# Side-chain edits in a minibinder against a Bacillota ATPase

The target is an ATPase from Bacillota, possibly a single domain of it.

Target sequence: MQDLMKQIIEMDRKARQITESAQREKVDSEKEIQKRREEIRQKYLEEARRRIAANEPKERAAAETTWEEKRKQSEEVANHLDQLYLENGDRWVDQIVARVLGE

Starting minibinder sequence: SEKRRRILREWRLEVKSIARNYFDDLNGGTRAIIAQARERGYSDEEAGRRIARKAAALFEELLRKLAAVKIKNGRLLAEVDAES

Computed backbone of the complex, before any changes:
């Protein structure tokens, strides 16, 4: 009678011990999966930041080159107009005078 | 007559001044619009429209001034010719 009760008690103790160990292992596995997902997410974010930083100097340099080219073209047009006016202005004025006075 | 020659000389000087101011204003106005387009960053097409508008306005002013001095000097010549 006493040996049978000891066996039942010992079997119940082992069954609870196995259940508690399985429950603990499940919780640790879920934490590890979430930690792995966060590590993967951080690696993707870091790589995206690296790609943006590597491309930003190129995009900035290309935009600055385009603006400088447009600025140079505008200055060249303005200087060409000045030169045309300096070279031809007196002649153009005299042509208007001659036309208006019938010369 | 001496009066007629003086009138024609003065008319020539008036037209020369008007024409000089027209070309000075055209060159200066065009350069200002080009500089503003660069500073403000508006398109070459918008700059071109503003230049064309400015040039048209200056040309109309040129024609008005030339017509006014022609009317004035034409009356002076008619007065001199009537005295002869």
């Amino acid at each position: 009678m006493q040996d049978l009760m000891k066996q039942i008690i010992e079997m119940d103790r082992k069954a609870r011990q196995i259940t508690e160990s399985a429950q603990r292992e499940k919780v640790d596995s879920e934490k590890e999966i979430q930690k792995r997902r966060e590590e993967i997410r951080q690696k993707y974010l870091e790589e995206a930041r690296r790609r943006i930083a590597a491309n930003e100097p190129k995009e900035r340099a290309a935009a600055e080159t385009t603006w400088e080219e447009k600025r140079k073209q505008s200055e060249e047009v303005a200087n060409h107009l000045d030169q045309l006016y300096l070279e031809n202005g007196d002649r153009w004025v005299d042509q208007i005078v001659a036309r208006v006075l019938g010369e | 007559s001496e009066k007629r020659r003086r009138i024609l000389r003065e008319w020539r000087l008036e037209v020369k001044s008007i024409a000089r101011n027209y070309f000075d204003d055209l060159n200066g106005g065009t350069r200002a619009i080009i500089a503003q387009a660069r500073e403000r960053g508006y398109s070459d097409e918008e700059a071109g429209r503003r230049i064309a508008r400015k040039a048209a306005a200056l040309f109309e002013e040129l024609l008005r001034k030339l017509a006014a001095v022609k009317i004035k000097n034409g009356r002076l010549l008619a007065e001199v010719d009537a005295e002869s």

All structures and effects on binding described here are computed, and none has been measured in an experiment.

## 1. Ala19→Leu + Arg20→Lys

Ala19→Leu + Arg20→Lys, in the binder's first helix, is predicted to destabilize the complex, so the starting design remains the running best. There, Ala19 rests against target Val93 and Ile96, while Arg20 touches target Val93 and forms a salt bridge with target Asp90. The variant cannot be placed reliably on the target. Crowding by leucine or poorer charge pairing by lysine is plausible, but neither can be confirmed.

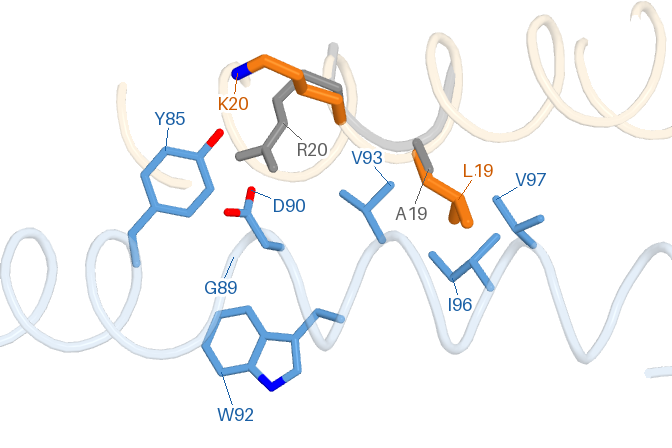
Ala19→Leu + Arg20→Lys laid onto the earlier pose, with old side chains in gray, new ones in orange and target residues, including Asp90, Val93 and Ile96, in blue. Throughout, dashed lines are the polar contacts of just the one model drawn; the discussion ignores those that don't recur across predictions.

## 2. Arg38→Asn

Arg38→Asn leaves predicted stability about the same and is not kept. Near the end of the first helix, Arg38 lies against target Arg71 and pairs with target Glu75. Asparagine gives up the salt bridge and touches target Arg71 and Ser74, while a shift in pose separates binder Thr30 from target Leu81. The salt bridge therefore seems dispensable.

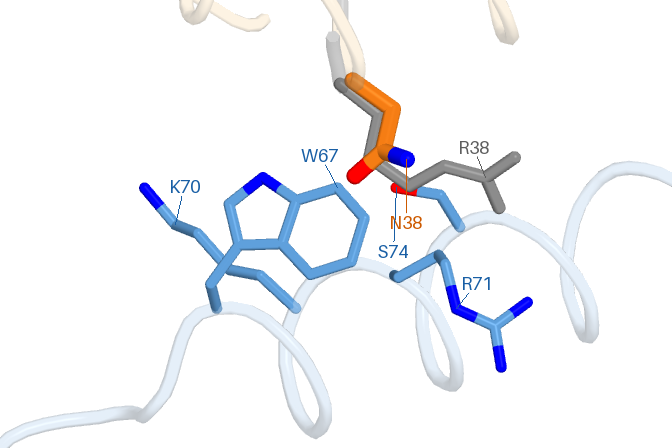
Arg38→Asn near target Trp67, Lys70, Arg71 and Ser74, with the old binder laid onto the new pose.

## 3. Asn27→Phe

Asn27→Phe is predicted to stabilize the complex greatly, and this variant becomes the running best. The asparagine, on the first helix, hydrogen-bonds to target Asp82 and touches target Tyr85. Phenylalanine instead lies against target Leu81, Tyr85 and Trp92, and as the pose adjusts, binder Arg31 loses its hydrogen bond to the backbone of target Ala78. A large nonpolar ring probably suits this aliphatic and aromatic patch much better than a small amide, enough to outweigh the lost hydrogen bonds.

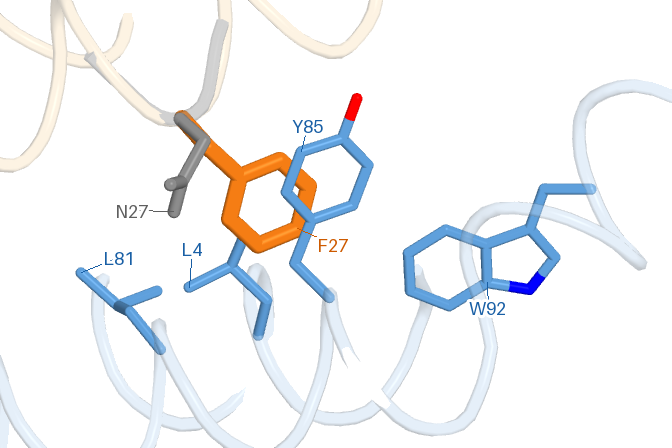
Asn27→Phe near target Leu81, Tyr85 and Trp92, with the old binder laid onto the new pose.

## 4. Ile34→Leu + Leu66→Ile

Predicted stability hardly changes with Ile34→Leu + Leu66→Ile, and neither edit is carried forward. Binder Ile34 sits against target Val77, whereas leucine only grazes target Ser74, Val77 and Leu81. On the binder's second helix, position 66 meets target Val100 with either side chain. Both exchanges preserve size and nonpolar character, which may be why they are tolerated.

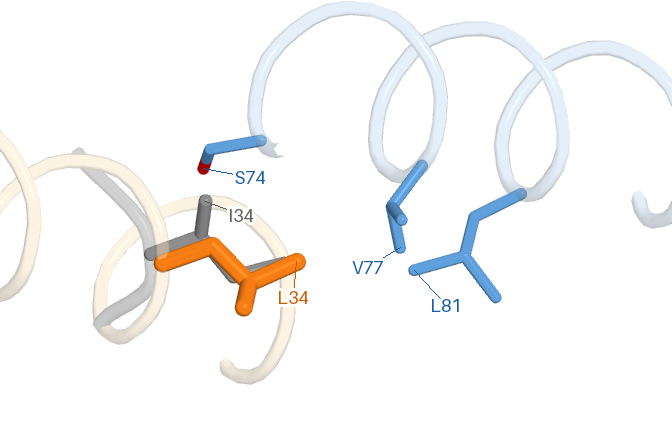
Ile34→Leu beside target Ser74, Val77 and Leu81.

## 5. Thr30→Met + Val69→Ala

Together, Thr30→Met + Val69→Ala are predicted to stabilize the complex, and both enter the running best. Binder position 30 contacts target Leu81 before and after, while position 69, on the second helix, has no consistent target contact in either form. Methionine is longer and less polar than threonine and may cover the leucine better. That makes it the likelier contributor, but the pose also shifts, and an indirect effect of Ala69 cannot be excluded.

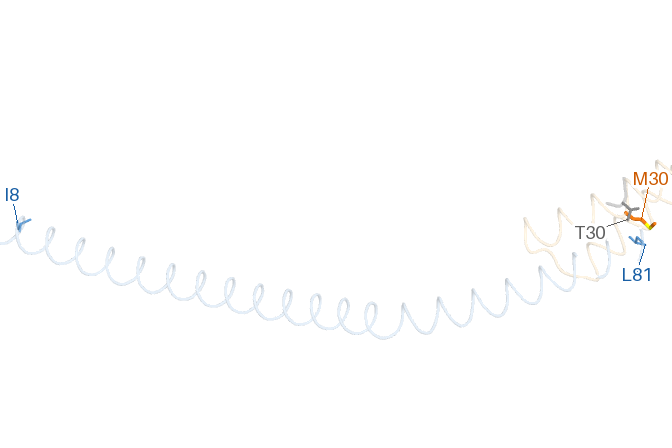
Thr30→Met with target Ile8 and Leu81.

## 6. Arg20→Val + Phe23→Trp

Arg20→Val + Phe23→Trp is predicted to destabilize the complex severely and is discarded. In the running best, Arg20 hydrogen-bonds to target Tyr85, pairs with target Asp90 and touches target Val93; valine retains only the last contact. One helical turn along, binder Phe23 nestles among target Tyr85, Trp92, Val93 and Ile96. Tryptophan loses Val93 from this set, and binder Phe27 loses a contact with target Leu84. The missing polar bonds and an oversized ring could both contribute.

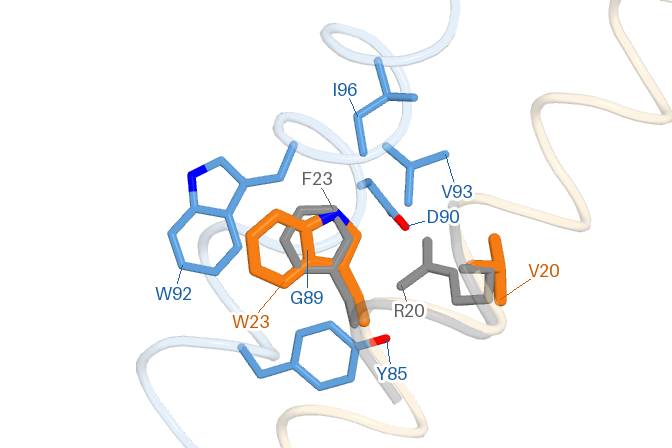
Arg20→Val + Phe23→Trp among target Tyr85, Asp90, Trp92, Val93 and Ile96.

## 7. Arg20→Leu

On its own, Arg20→Leu is predicted to destabilize the complex, so arginine stays. Leucine preserves the contact with target Val93 but can form neither the salt bridge to target Asp90 nor the hydrogen bond to target Tyr85. This single edit suggests that nonpolar contact is insufficient here, and that arginine's charged, hydrogen-bonding tip matters.

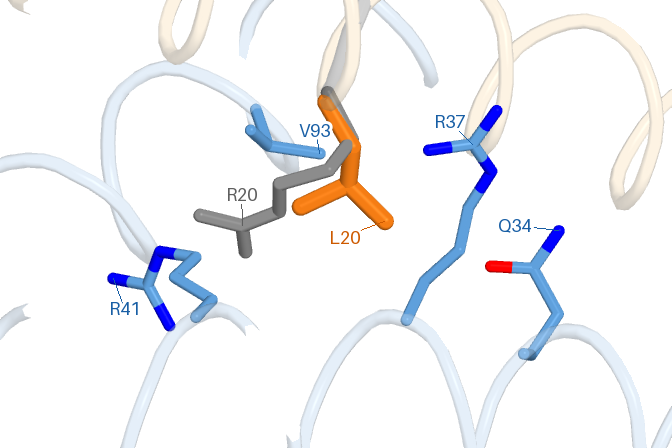
Arg20→Leu with target Gln34, Arg37, Arg41 and Val93, the old binder laid onto the new pose.

## 8. Phe27→Leu + Leu66→Ala

A large destabilization is predicted for Phe27→Leu + Leu66→Ala, and the running best stands. Binder Phe27 spans target Leu81, Leu84, Tyr85 and Trp92, of which leucine reaches only Leu81 and Tyr85. Binder Ala66 still meets target Val100. In the shifted pose, binder Leu62 gains contact with target Ile96, but binder Arg20 and Asp24 each lose a hydrogen bond to target Tyr85, and binder Arg38 leaves target Ser74. Reduced coverage of the aromatic patch is a likely cause, although shortening residue 66 may add to it.

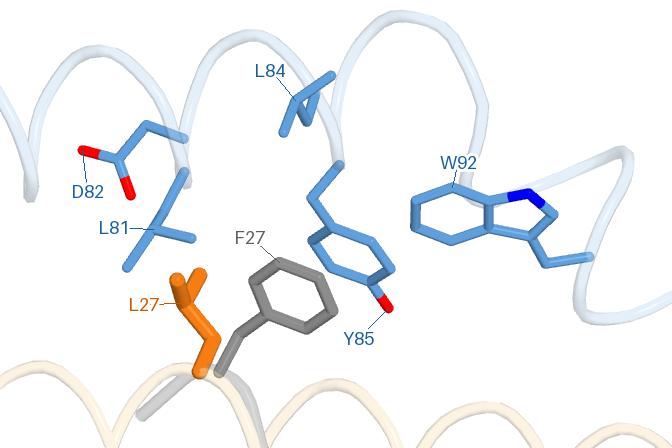
Phe27→Leu beside target Leu81, Asp82, Leu84, Tyr85 and Trp92.

## 9. Ala19→Ile + Phe27→Val

The variant Ala19→Ile + Phe27→Val is predicted to destabilize the complex strongly and is set aside. The binder adopts a different pose. Its residue 19 moves from target Val93 and Ile96 to target Tyr85 and Trp92, while its residue 27 leaves those aromatic rings and touches only target Ala78 and Leu81. Added bulk at one site and lost bulk at the other may spoil the original fit. Both new residues are also β-branched, which tends to disfavor a helix.

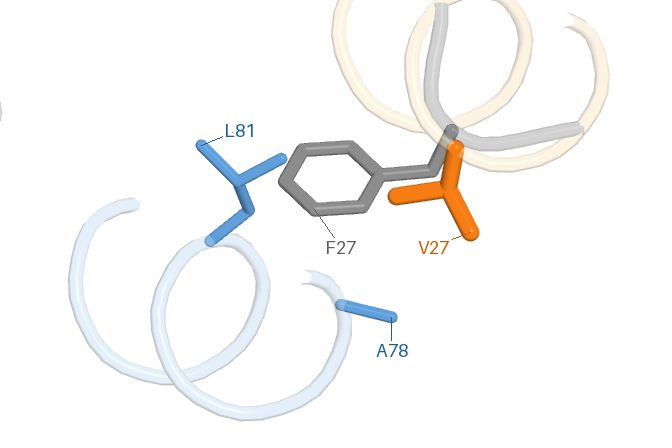
Phe27→Val near target Ala78 and Leu81, with the old binder laid onto the new pose.

## 10. Arg20→Tyr + Asp24→Val

With Arg20→Tyr + Asp24→Val, the complex is predicted to be destabilized, and neither edit is retained. Tyrosine still touches target Val93, but it replaces the salt bridge to target Asp90 with a hydrogen bond and no longer bonds to target Tyr85. Binder Asp24 also hydrogen-bonds to that target tyrosine, which valine merely brushes. The loss plausibly reflects a weakened polar network, though each edit's share is unknown.

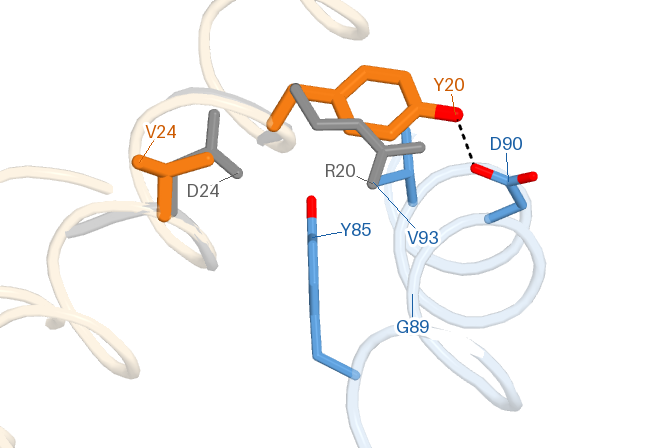
Arg20→Tyr + Asp24→Val with target Tyr85, Gly89, Asp90 and Val93.

## 11. Arg31→Lys + Arg38→Val

Arg31→Lys + Arg38→Val is predicted to stabilize the complex, giving a new running best. Binder Lys31 preserves the arginine's salt bridge to target Asp82 and adds contacts with target Ala78 and Leu81. Binder Val38 gives up target Ser74 but still touches target Arg71, without placing a positive charge beside it as Arg38 does. Better packing and relief of repulsion are both reasonable explanations. Since Arg38→Asn made little difference in an earlier background, charge removal may not be the whole account.

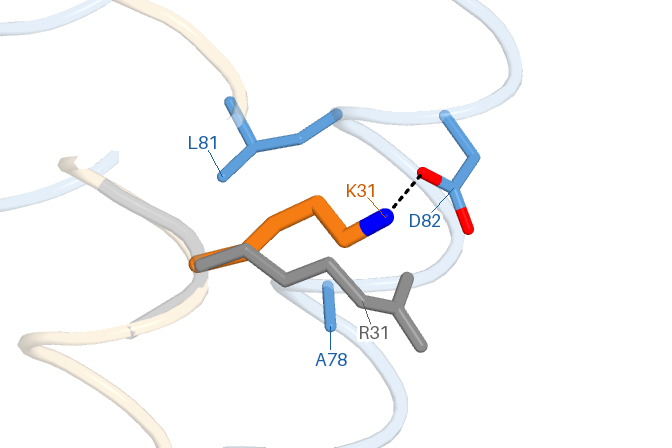
Arg31→Lys near target Ala78, Leu81 and Asp82, with the old binder laid onto the new pose.

## 12. Ile34→Asn + Glu60→Asp

No appreciable change in stability is predicted for Ile34→Asn + Glu60→Asp, which is not adopted. Like isoleucine, asparagine contacts target Ser74 and Val77, and it adds hydrogen bonds to the serine's side chain and backbone. Binder Val38 meanwhile loses target Arg71, and binder residue 60, on the second helix, has no lasting target contact either way. The new bonds may only repay the cost of removing water from the amide.

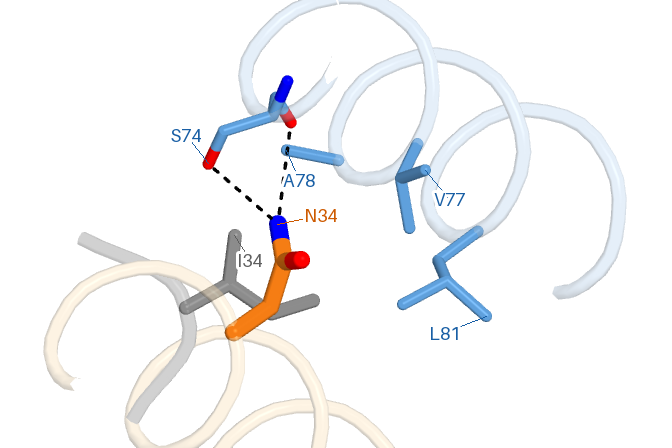
Ile34→Asn beside target Ser74, Val77, Ala78 and Leu81.

## 13. Trp11→Tyr + Asp44→Ala

Trp11→Tyr + Asp44→Ala is predicted to be roughly neutral, leaving the running best unchanged. Early in the binder's first helix, either aromatic residue lies against target Leu101, so the smaller ring appears sufficient. On its second helix, Asp44 only skims target Lys70, and alanine makes no consistent contact, apparently at little cost.

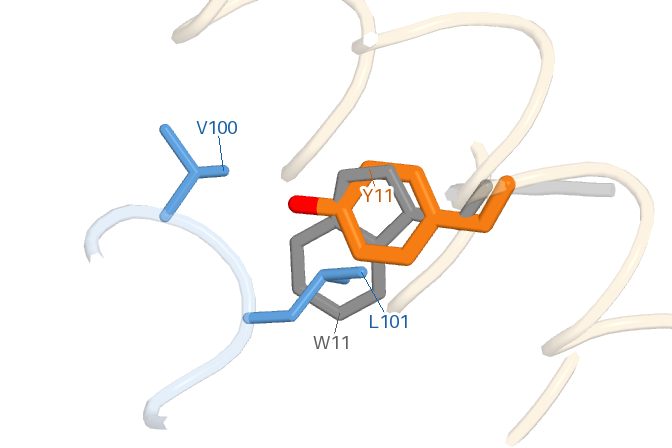
Trp11→Tyr with target Val100 and Leu101.

## 14. Phe23→Ala + Ile34→Lys

Combining Phe23→Ala + Ile34→Lys is predicted to destabilize the complex greatly, and both edits are dropped. Alanine keeps the contact with target Tyr85 but loses target Trp92, Val93 and Ile96. Lysine keeps target Val77 but loses target Ser74. The shifted pose also parts binder Ala19 from target Val93 and binder Phe27 from target Leu84. A new salt bridge from binder Lys16 to target Asp94 and added packing of binder Asp24 against target Tyr85 do not compensate. The gap left by the ring is the likeliest cause, although the lysine may contribute.

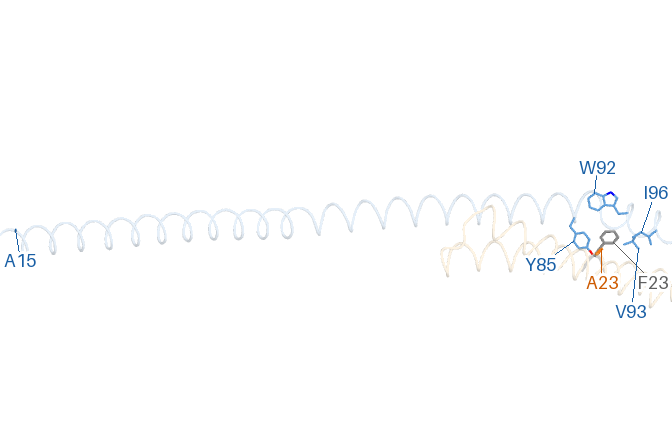
Phe23→Ala among target Tyr85, Trp92, Val93 and Ile96.

## 15. Arg20→Lys + Phe23→Ile

Arg20→Lys + Phe23→Ile is predicted to destabilize the complex and is not carried forward. Despite its charge, lysine forms no salt bridge with target Asp90 and makes only glancing contact with target Tyr85 and Val93. Isoleucine retains the phenylalanine's partners except target Trp92. Binder Asp24 exchanges a backbone hydrogen bond to target Tyr85 for packing. Arginine's reach and the ring's breadth may both matter, beyond simple charge and hydrophobicity.

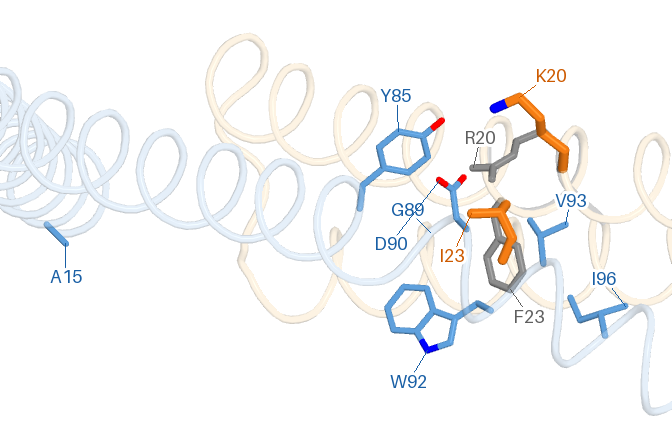
Arg20→Lys + Phe23→Ile with target Tyr85, Asp90, Trp92, Val93 and Ile96.

## 16. Lys16→Arg + Ala47→Val

After Lys16→Arg + Ala47→Val, predicted stability is much the same, and the running best is retained. Binder Lys16 touches target Val97; arginine keeps this contact, reaches target Val93 and forms a salt bridge with target Asp94. Binder residue 47, on the second helix, makes no persistent target contact in either form. The added contacts bring no evident benefit, perhaps because water competes for the charged groups.

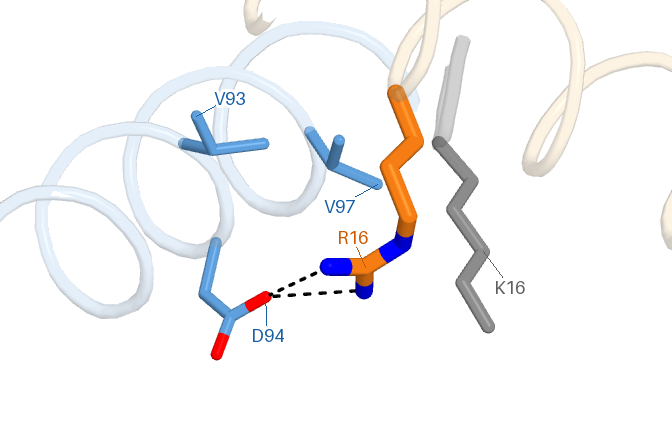
Lys16→Arg beside target Val93, Asp94 and Val97.

## 17. Phe23→Tyr

Phe23→Tyr is predicted neither to stabilize nor to destabilize the complex appreciably, so phenylalanine stays. Both rings contact target Tyr85, Trp92, Val93 and Ile96. Unlike tryptophan, alanine and isoleucine, tyrosine preserves the whole set, suggesting that the site suits a six-membered aromatic ring and tolerates an added hydroxyl.

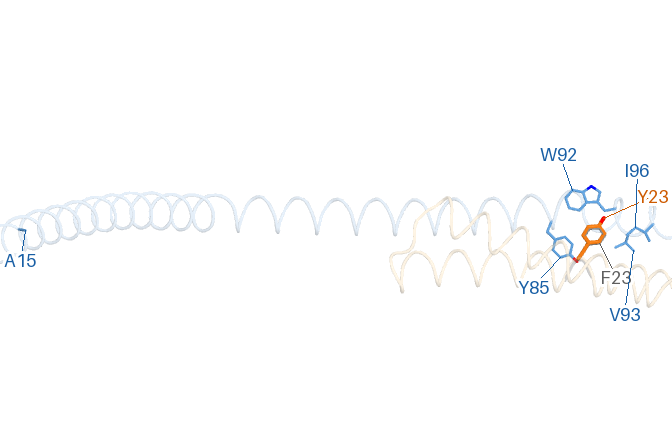
Phe23→Tyr among target Tyr85, Trp92, Val93 and Ile96.

## The best design and what the predictions favor

Variant 11 is the best overall, carrying Asn27→Phe + Thr30→Met + Arg31→Lys + Arg38→Val + Val69→Ala. Its interface is modeled with confidence, and its complex is predicted to be far more stable than that of the starting design.

Final sequence: SEKRRRILREWRLEVKSIARNYFDDLFGGMKAIIAQAVERGYSDEEAGRRIARKAAALFEELLRKLAAAKIKNGRLLAEVDAES

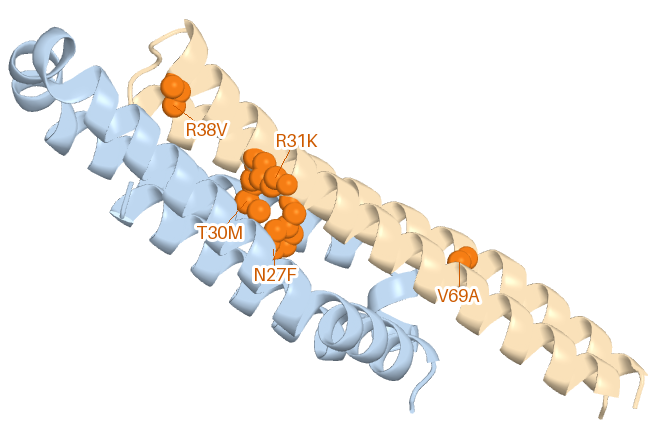
The whole final complex, with the target in pale blue, the binder in pale orange and side chains that differ from the start as orange spheres.

The predictions favor a binder whose first helix covers the target's nonpolar helical surface with aromatic rings at positions 23 and 27. Binder Phe27, against target Leu81, Leu84, Tyr85 and Trp92, gives the clearest individual gain, while position 23 accepts phenylalanine or tyrosine. Beside these rings, arginine is favored at binder position 20, where it engages target Asp90 and joins binder Asp24 in hydrogen-bonding to target Tyr85.

Paired edits give less direct support for binder Met30 against target Met11 and Leu81, binder Lys31 opposite target Asp82, and an uncharged binder Val38 beside target Arg71. Binder positions 11, 16, 34 and 66 tolerate conservative changes, and extra polar bonds from 16 or 34 bring no clear predicted gain.

The changes to avoid are replacing binder Arg20, shrinking either central ring, enlarging residue 23 to tryptophan, adding bulk at Ala19 and removing the hydrogen bonds of Asp24. Of these, only the preferences at positions 20 and 27 are supported by single edits; the rest are inferred from variants that changed two residues at once.